# Side-chain variants of an antibody Fv against the toxin HicA

The starting design was an antibody Fv modelled against the Streptomyces toxin HicA, with its heavy chain (HC) on two target loops and its light chain (LC) across the adjoining strands.

Target sequence: MMANREVKDILKKLDRDPRFTHRRTGKGHHQVRLVETSKVVAYLPSTPSDSRTLKNCLADLKRHGFKP

Starting design: VH: QVQLVQSGAEVKKPGASVKVSCKASGYNSLKSLMNWMRQAPGQGLEWMGWISYFSGRTTYADKFQGRVTFTLDTSISTAYMELSRLRSDDTAVYYCARLDFSNGGSRMYWGQGTLVTVSS VL: DVVMTQSPLSLPVTLGQPASISCRSSQSLQDDDGNNYLHWYLQKPGQSPQLLIYLASNRASGVPDRFSGSGSGTDFTLKISRVEAEDVGVYYCMQGATSRFTFGQGTKLEIK

Modelled complex:
Amino acid sequence: MMANREVKDILKKLDRDPRFTHRRTGKGHHQVRLVETSKVVAYLPSTPSDSRTLKNCLADLKRHGFKP
Amino acid sequence: QVQLVQSGAEVKKPGASVKVSCKASGYNSLKSLMNWMRQAPGQGLEWMGWISYFSGRTTYADKFQGRVTFTLDTSISTAYMELSRLRSDDTAVYYCARLDFSNGGSRMYWGQGTLVTVSS
Amino acid sequence: DVVMTQSPLSLPVTLGQPASISCRSSQSLQDDDGNNYLHWYLQKPGQSPQLLIYLASNRASGVPDRFSGSGSGTDFTLKISRVEAEDVGVYYCMQGATSRFTFGQGTKLEIK
Repeated sequence: MMANREVKDILKKLDRDPRFTHRRTGKGHHQVRLVETSKVVAYLPSTPSDSRTLKNCLADLKRHGFKP
Repeated sequence: QVQLVQSGAEVKKPGASVKVSCKASGYNSLKSLMNWMRQAPGQGLEWMGWISYFSGRTTYADKFQGRVTFTLDTSISTAYMELSRLRSDDTAVYYCARLDFSNGGSRMYWGQGTLVTVSS
Repeated sequence: DVVMTQSPLSLPVTLGQPASISCRSSQSLQDDDGNNYLHWYLQKPGQSPQLLIYLASNRASGVPDRFSGSGSGTDFTLKISRVEAEDVGVYYCMQGATSRFTFGQGTKLEIK
């Protein structure tokens, strides 16, 4: 599994989910915020080197209702 | 491009209620918050709160809590703001302003404003 | 809620001269990436507010380059390098760092 492809899939699902917005950061990550609170809930790496890091980001997103 | 068209000017007596509508042209994104602002004559802008298109959840500025209600009728792309127990100092232009997150950023689109005059 | 304080509240300017408006917030508007959620609006006479500057320093589409924004954290400035007649109106800063938006009091710019 290429972690880059999995990140792209998560971003596509975030685009369709009205609870979340995301934008690219200066460090190359994707900041994910809740639309209704403006709070940052996750940072997704653009090119994750570690699948454990991606699992932690998904857990953070799932805490706010994200369905991968 | 989103256009917001608000209902016409209203004249009300103290103690009455007013309901202002805000219709969006051909737009249907759930990734949006409809904000309401007002501006008393000669005064600055004042945020009243918002309603979420996704959840229907509302957040009201403390000053208006208990007197204002926001609703949505998504079938006709229209948001409503109702302000009750009107006082003369509620005389203002009321604006809807839609904050839209559809394109990875955020943009705010403003209605033309609705003058509400409260006089005895 | 975040309190936004503008100065000056009244700004008479000679046509063609520069103008500067200050906005201060009661708490930092900066996120962990250094972005500042401070926006500037212009309300021309008889019109709805229109966006000039977003995220402290970015000009909105169609805004002339004589407008510039700067600042970070709690202290922000809007500058007009050469005021034109069409720049008359009331300028507002607004914070978008929280879901409970707040505005400065407004700065009325007039040609003297």

Numbering is sequential along each chain, and residues without an HC or LC label belong to the target. All structures were predicted, and every effect came from comparing computed interfaces rather than from measurement.

HC Lys31 hydrogen-bonded to the backbone around Pro18, while HC Trp50, HC Ser52, HC Ser55 and HC Arg57 surrounded Glu36. The LC CDR1 loop faced Arg23 and Arg33.

## HC K31H/LC S99T

The predicted effect of HC K31H/LC S99T on binding was detrimental. HC Lys31 had bonded to the backbone of Leu14, Asp15, Asp17 and Phe20, and LC Ser99 had rested against Thr37. The variant could not be placed reliably. Histidine probably lacked lysine's reach and charge, although neither edit was tested alone.

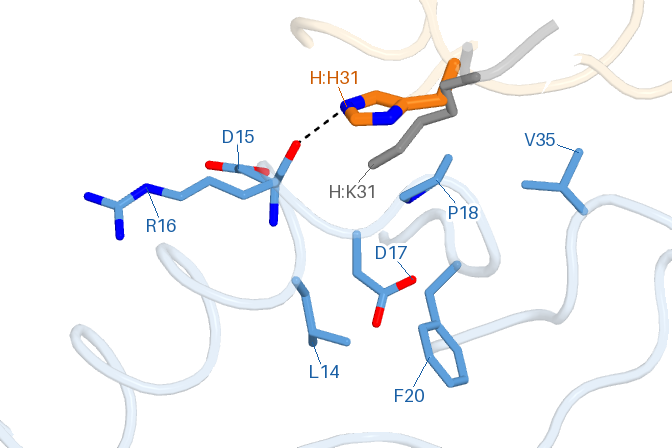
HC K31H near Leu14, Asp15, Asp17 and Phe20, with the old side chain gray, the new one orange and target residues blue. Only one of the repeated predictions is pictured each time, with dashes for its possible hydrogen bonds; the discussion ignores those that don't recur across predictions.

## HC L30I

On this prediction, HC L30I would leave binding about the same. Both isomers lay against Pro18, suggesting that this hydrophobic contact tolerated either branching pattern. The starting design remained the running best.

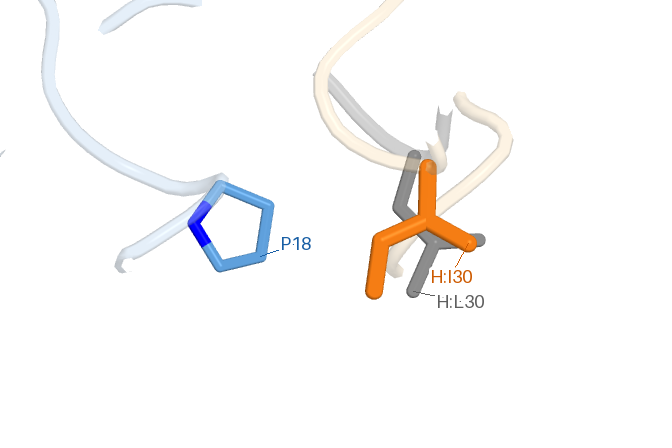
HC L30I beside Pro18.

## HC S52R/R57P

Compared with the running best, HC S52R/R57P produced looser modelled binding. The original residues had held Glu36 through a hydrogen bond and a salt bridge, respectively, and no dependable pose emerged without them. Arginine may have crowded the site, or proline may have distorted the loop.

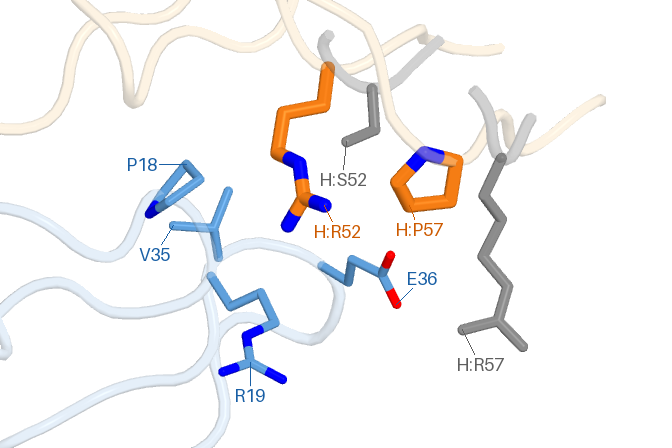
HC S52R/R57P with Pro18, Arg19, Val35 and Glu36.

## HC S52K/LC N35E

The design with HC S52K/LC N35E was expected to bind less avidly than the running best. It replaced the serine bonded to Glu36 and the asparagine against Arg23, and its pose was uncertain. Both new charges looked complementary, so side-chain length may have mattered more at one or both sites.

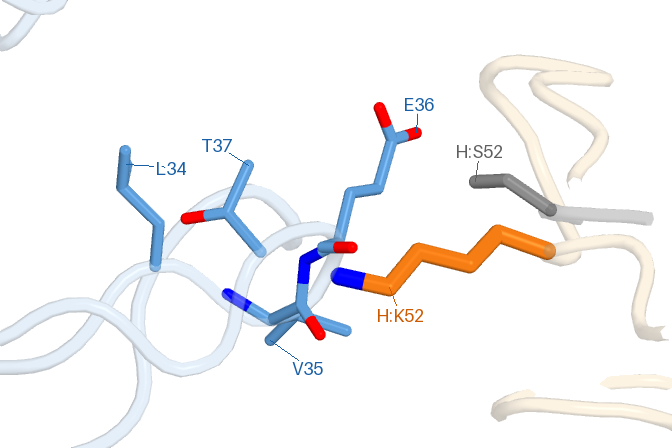
HC S52K laid onto the earlier pose, near Val35, Glu36 and Thr37.

## HC R57H/LC Y37D

The computed effect of HC R57H/LC Y37D was roughly neutral, and the pair was not kept. HC His57 only grazed Glu36, giving up the salt bridge, while LC Asp37 replaced tyrosine's hydrogen bond and packing at Arg33 with a salt bridge. The changes may have cancelled, or each may have mattered little.

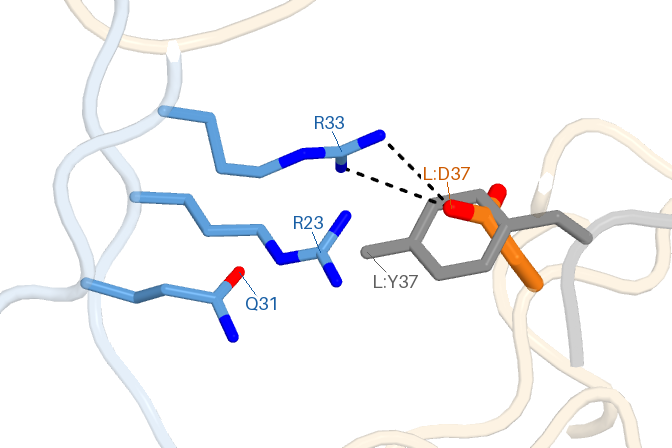
LC Y37D with Arg23, Gln31 and Arg33.

## HC S55D

HC S55D was predicted to make binding weaker. The serine had hydrogen-bonded to Glu36, and the variant had no well-defined placement. Aspartate probably exchanged a hydrogen-bond donor for repulsion between two carboxylates.

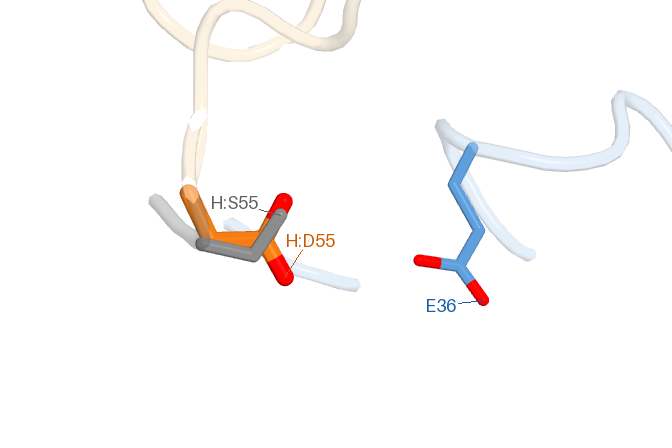
HC S55D beside Glu36.

## LC D32N

LC D32N gave modelled binding about equivalent to the running best and was set aside. Either residue only brushed Tyr43. Nearby, LC Asp31 gained a salt bridge to Arg33, while HC Lys31 lost its bond to Asp17, among shifts that brought no clear net benefit.

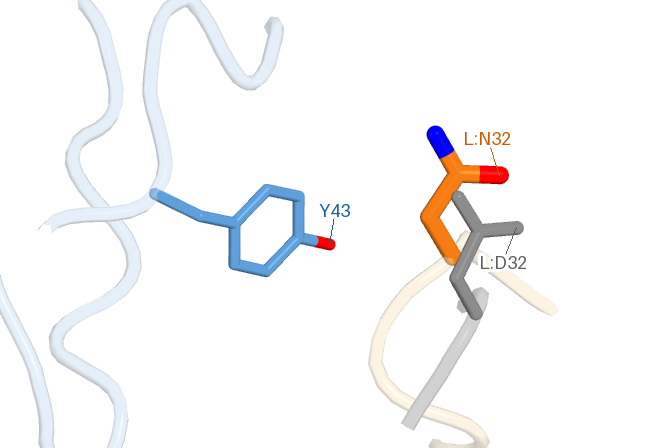
LC D32N beside Tyr43.

## LC N35D

The design with LC N35D was expected to bind far more avidly and became the running best. Aspartate kept asparagine's packing against Arg23, adding a salt bridge to it and a hydrogen bond to the Gly26 backbone. LC Asp32 also settled against Tyr43, and LC Asp33 bonded to His29. A negative charge with almost no change in size apparently suited this basic patch.

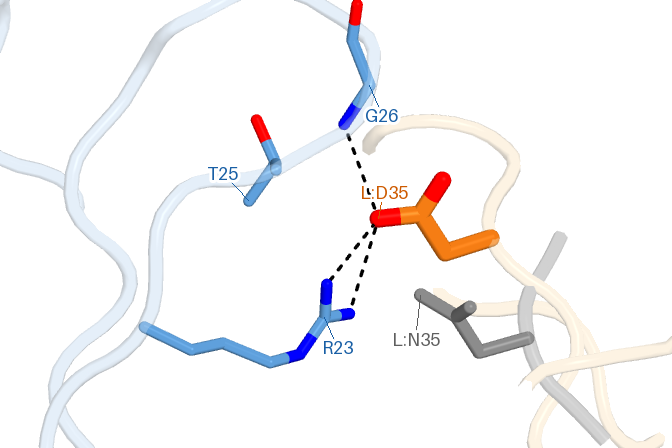
LC N35D with Arg23, Thr25 and Gly26.

## HC S102Y/LC F101Y

The predicted effect of HC S102Y/LC F101Y was favorable, and both edits were carried forward. Neither original residue had held a steady contact. HC Tyr102 merely skimmed Thr21 and His22, as LC Tyr101 did Ser38. However, backbone hydrogen bonds appeared between HC Gly104 and His22, LC Asp32 and Tyr43, and LC Ala97 and Arg33. One or both tyrosines may have helped indirectly by positioning the loops.

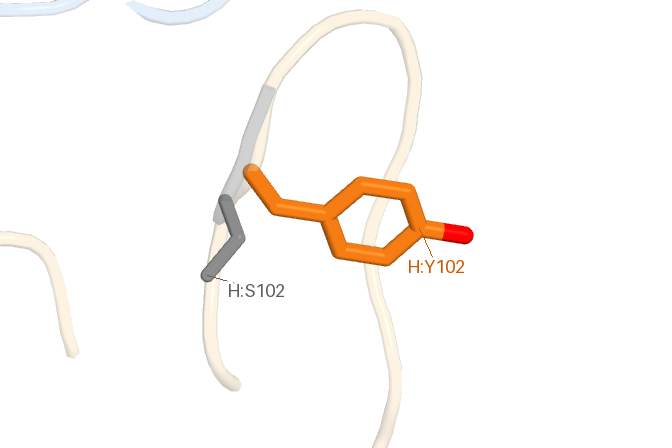
HC S102Y, with no target residue close enough to be drawn.

## LC D35S/A97H

On this prediction, LC D35S/A97H would make binding far weaker. LC Ser35 hydrogen-bonded to Arg23 but lacked aspartate's salt bridge and its bond to Gly26. LC His97 lost the backbone bond to Arg33 that alanine had made. A new salt bridge from LC Asp33 to Arg23 apparently failed to compensate.

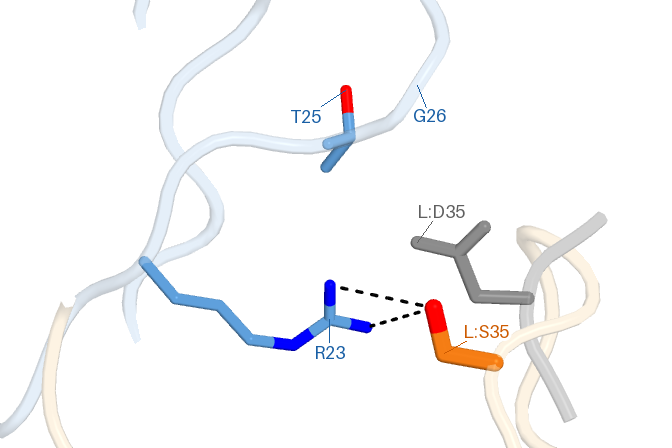
LC D35S with Arg23, Thr25 and Gly26.

## HC L33F

Against the running best, HC L33F produced much looser computed binding. Leucine had packed against Val35, whereas the phenylalanine variant had no trustworthy pose. Since both are hydrophobic, the larger, rigid ring was the likely difficulty.

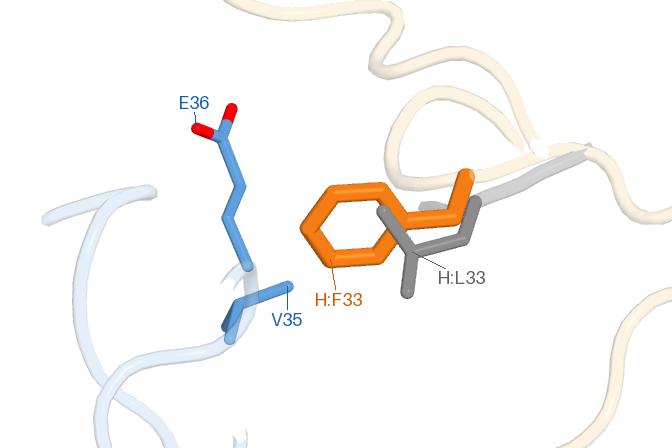
HC L33F laid onto the earlier pose, near Val35 and Glu36.

## LC D35W/S99L

The design with LC D35W/S99L was predicted to bind less avidly than the running best. LC Trp35 still lay against Arg23, without the salt bridge or the Gly26 bond. LC Leu99 extended serine's Thr37 contact to Glu36 and Ser38, while LC Asp32 lost its hold on Tyr43. Broader packing seemed a poor substitute for the lost polar contacts.

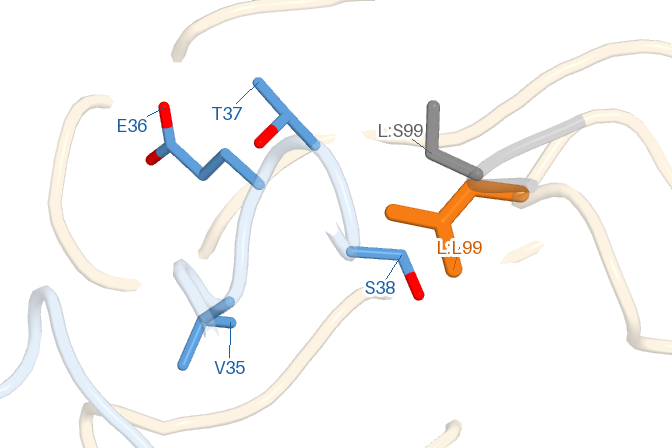
LC S99L with Val35, Glu36, Thr37 and Ser38.

## LC D33Y/Y37D

The modelled effect of LC D33Y/Y37D was strongly detrimental. LC Asp33 had bonded to Thr25 and His29, whereas its replacement lay against Val40, Ala42 and Tyr43. LC Asp37 formed a salt bridge with Arg33 but gave up tyrosine's bonds to Arg23 and Gln31. The salt bridge from LC Asp31 to Arg23 and the bond from HC Gly104 to His22 also disappeared, suggesting a shifted pose. LC Y37D had appeared in a neutral pair, but on a different background, so neither edit could be singled out.

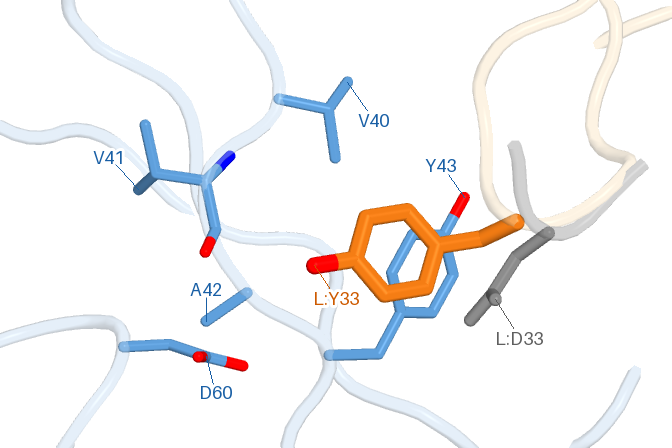
LC D33Y near Val40, Ala42 and Tyr43, with the old binder laid onto the new pose.

## LC G96D

LC G96D was predicted to make binding stronger and joined the running best. Glycine had scarcely reached Arg33 and Ser38, while aspartate made a backbone hydrogen bond to Arg33, which lost its bond to LC Tyr37. This exchange did not clearly explain the gain, although extra negative charge near Arg33 may have contributed.

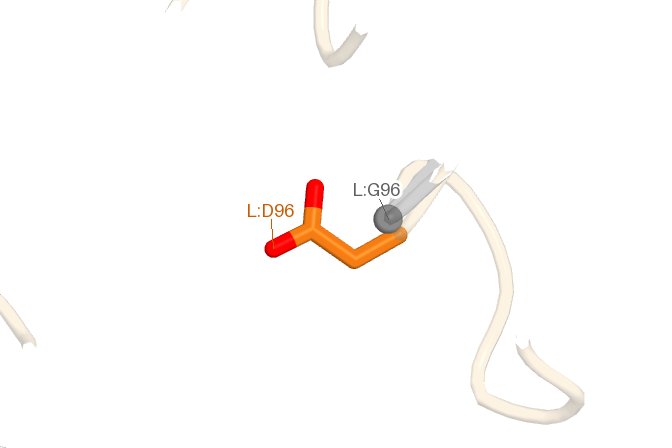
LC G96D, with no target residue near enough to be shown.

## HC S52R

HC S52R alone produced far looser predicted binding than the running best. Serine had both packed against and bonded to Glu36, and the variant could not be docked with confidence. Together with the earlier arginine and lysine designs, this suggested that a long side chain did not fit here, even with a complementary charge.

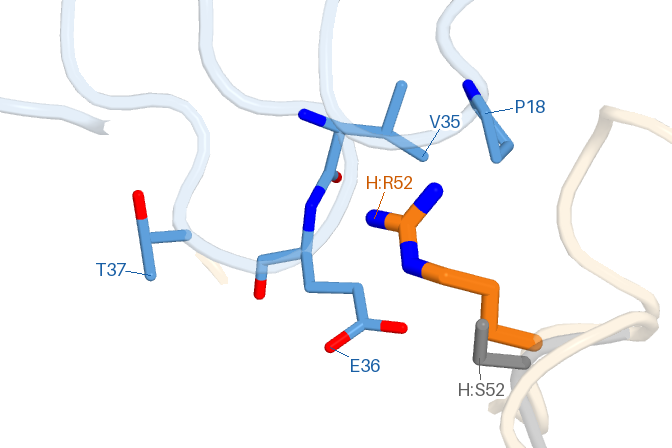
HC S52R laid onto the earlier pose, near Pro18, Val35, Glu36 and Thr37.

## HC W50H/LC S99Y

The design with HC W50H/LC S99Y was expected to bind much less avidly than the running best. HC His50 retained little of tryptophan's contact with Glu36. LC Tyr99 left Thr37 for Ser38, Lys39 and a bond to the Val40 backbone, while LC Asp35 and LC Tyr37 lost their packing against Arg23 and Arg33, respectively. The smaller HC ring, the bulkier LC residue or both could have been responsible.

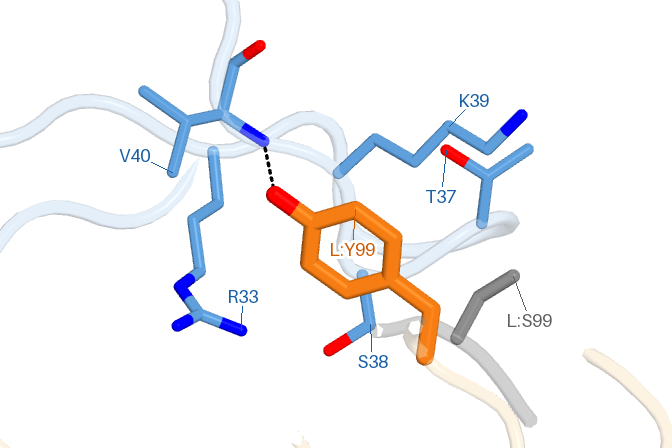
LC S99Y near Thr37, Ser38, Lys39 and Val40, with the old binder laid onto the new pose.

## HC N103L

The computed effect of HC N103L was strongly detrimental. Asparagine had rested against Asp15 and hydrogen-bonded to His22, whereas leucine made no lasting contact. The neighbouring backbone bond from HC Gly104 to His22 also vanished, suggesting that the amide had helped hold this loop against the target strand.

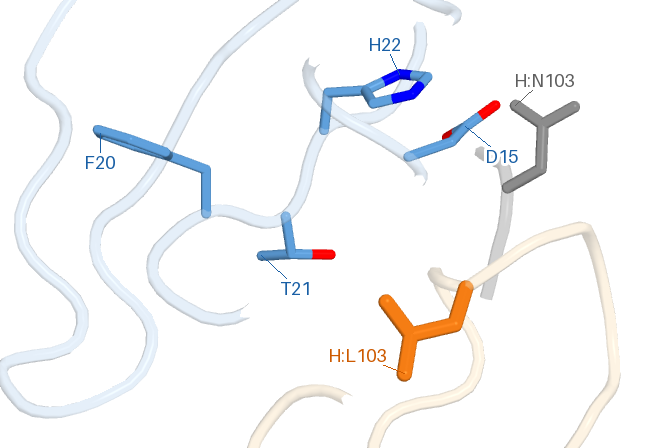
HC N103L with Asp15, Phe20, Thr21 and His22.

## The final design and the target's preferences

The best design overall carried HC S102Y and LC N35D/G96D/F101Y. Its interface was confidently modelled, and its predicted binding was far stronger than that of the start.

Final design: VH: QVQLVQSGAEVKKPGASVKVSCKASGYNSLKSLMNWMRQAPGQGLEWMGWISYFSGRTTYADKFQGRVTFTLDTSISTAYMELSRLRSDDTAVYYCARLDFYNGGSRMYWGQGTLVTVSS VL: DVVMTQSPLSLPVTLGQPASISCRSSQSLQDDDGDNYLHWYLQKPGQSPQLLIYLASNRASGVPDRFSGSGSGTDFTLKISRVEAEDVGVYYCMQDATSRYTFGQGTKLEIK

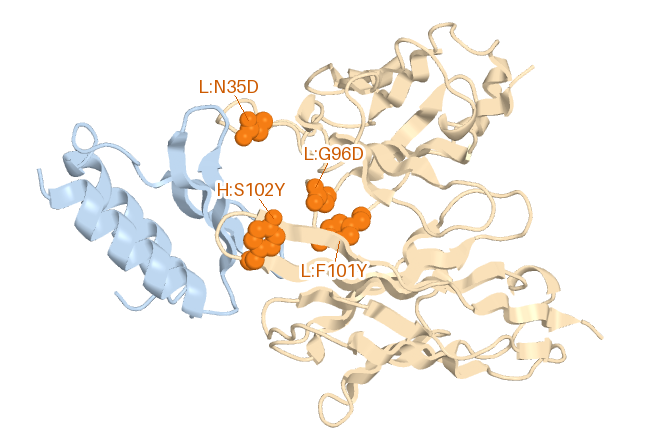
The final complex, with the target pale blue, the binder pale orange and side chains that differ from the start as orange spheres.

The predictions favored short acidic side chains facing the basic patch around Arg23, most clearly LC Asp35, accompanied by LC Asp31 and by LC Asp33 at Thr25 and His29. They also favored LC Asp96 near Arg33 and, as a pair, HC Tyr102 and LC Tyr101. On the heavy chain they favored hydrogen-bond donors of suitable length: HC Lys31 at the backbone around Pro18, HC Ser52 and HC Ser55 at Glu36, and HC Asn103 at His22. HC Leu33 and HC Trp50 supplied packing against Val35 and Glu36.

The predictions disfavored extra bulk at HC positions 33 and 52, an acid at HC position 55, and leucine in place of the amide at HC position 103. With less certainty, because the edits came in pairs, they also argued against replacing LC Asp33 or LC Asp35 and against enlarging LC Ser99.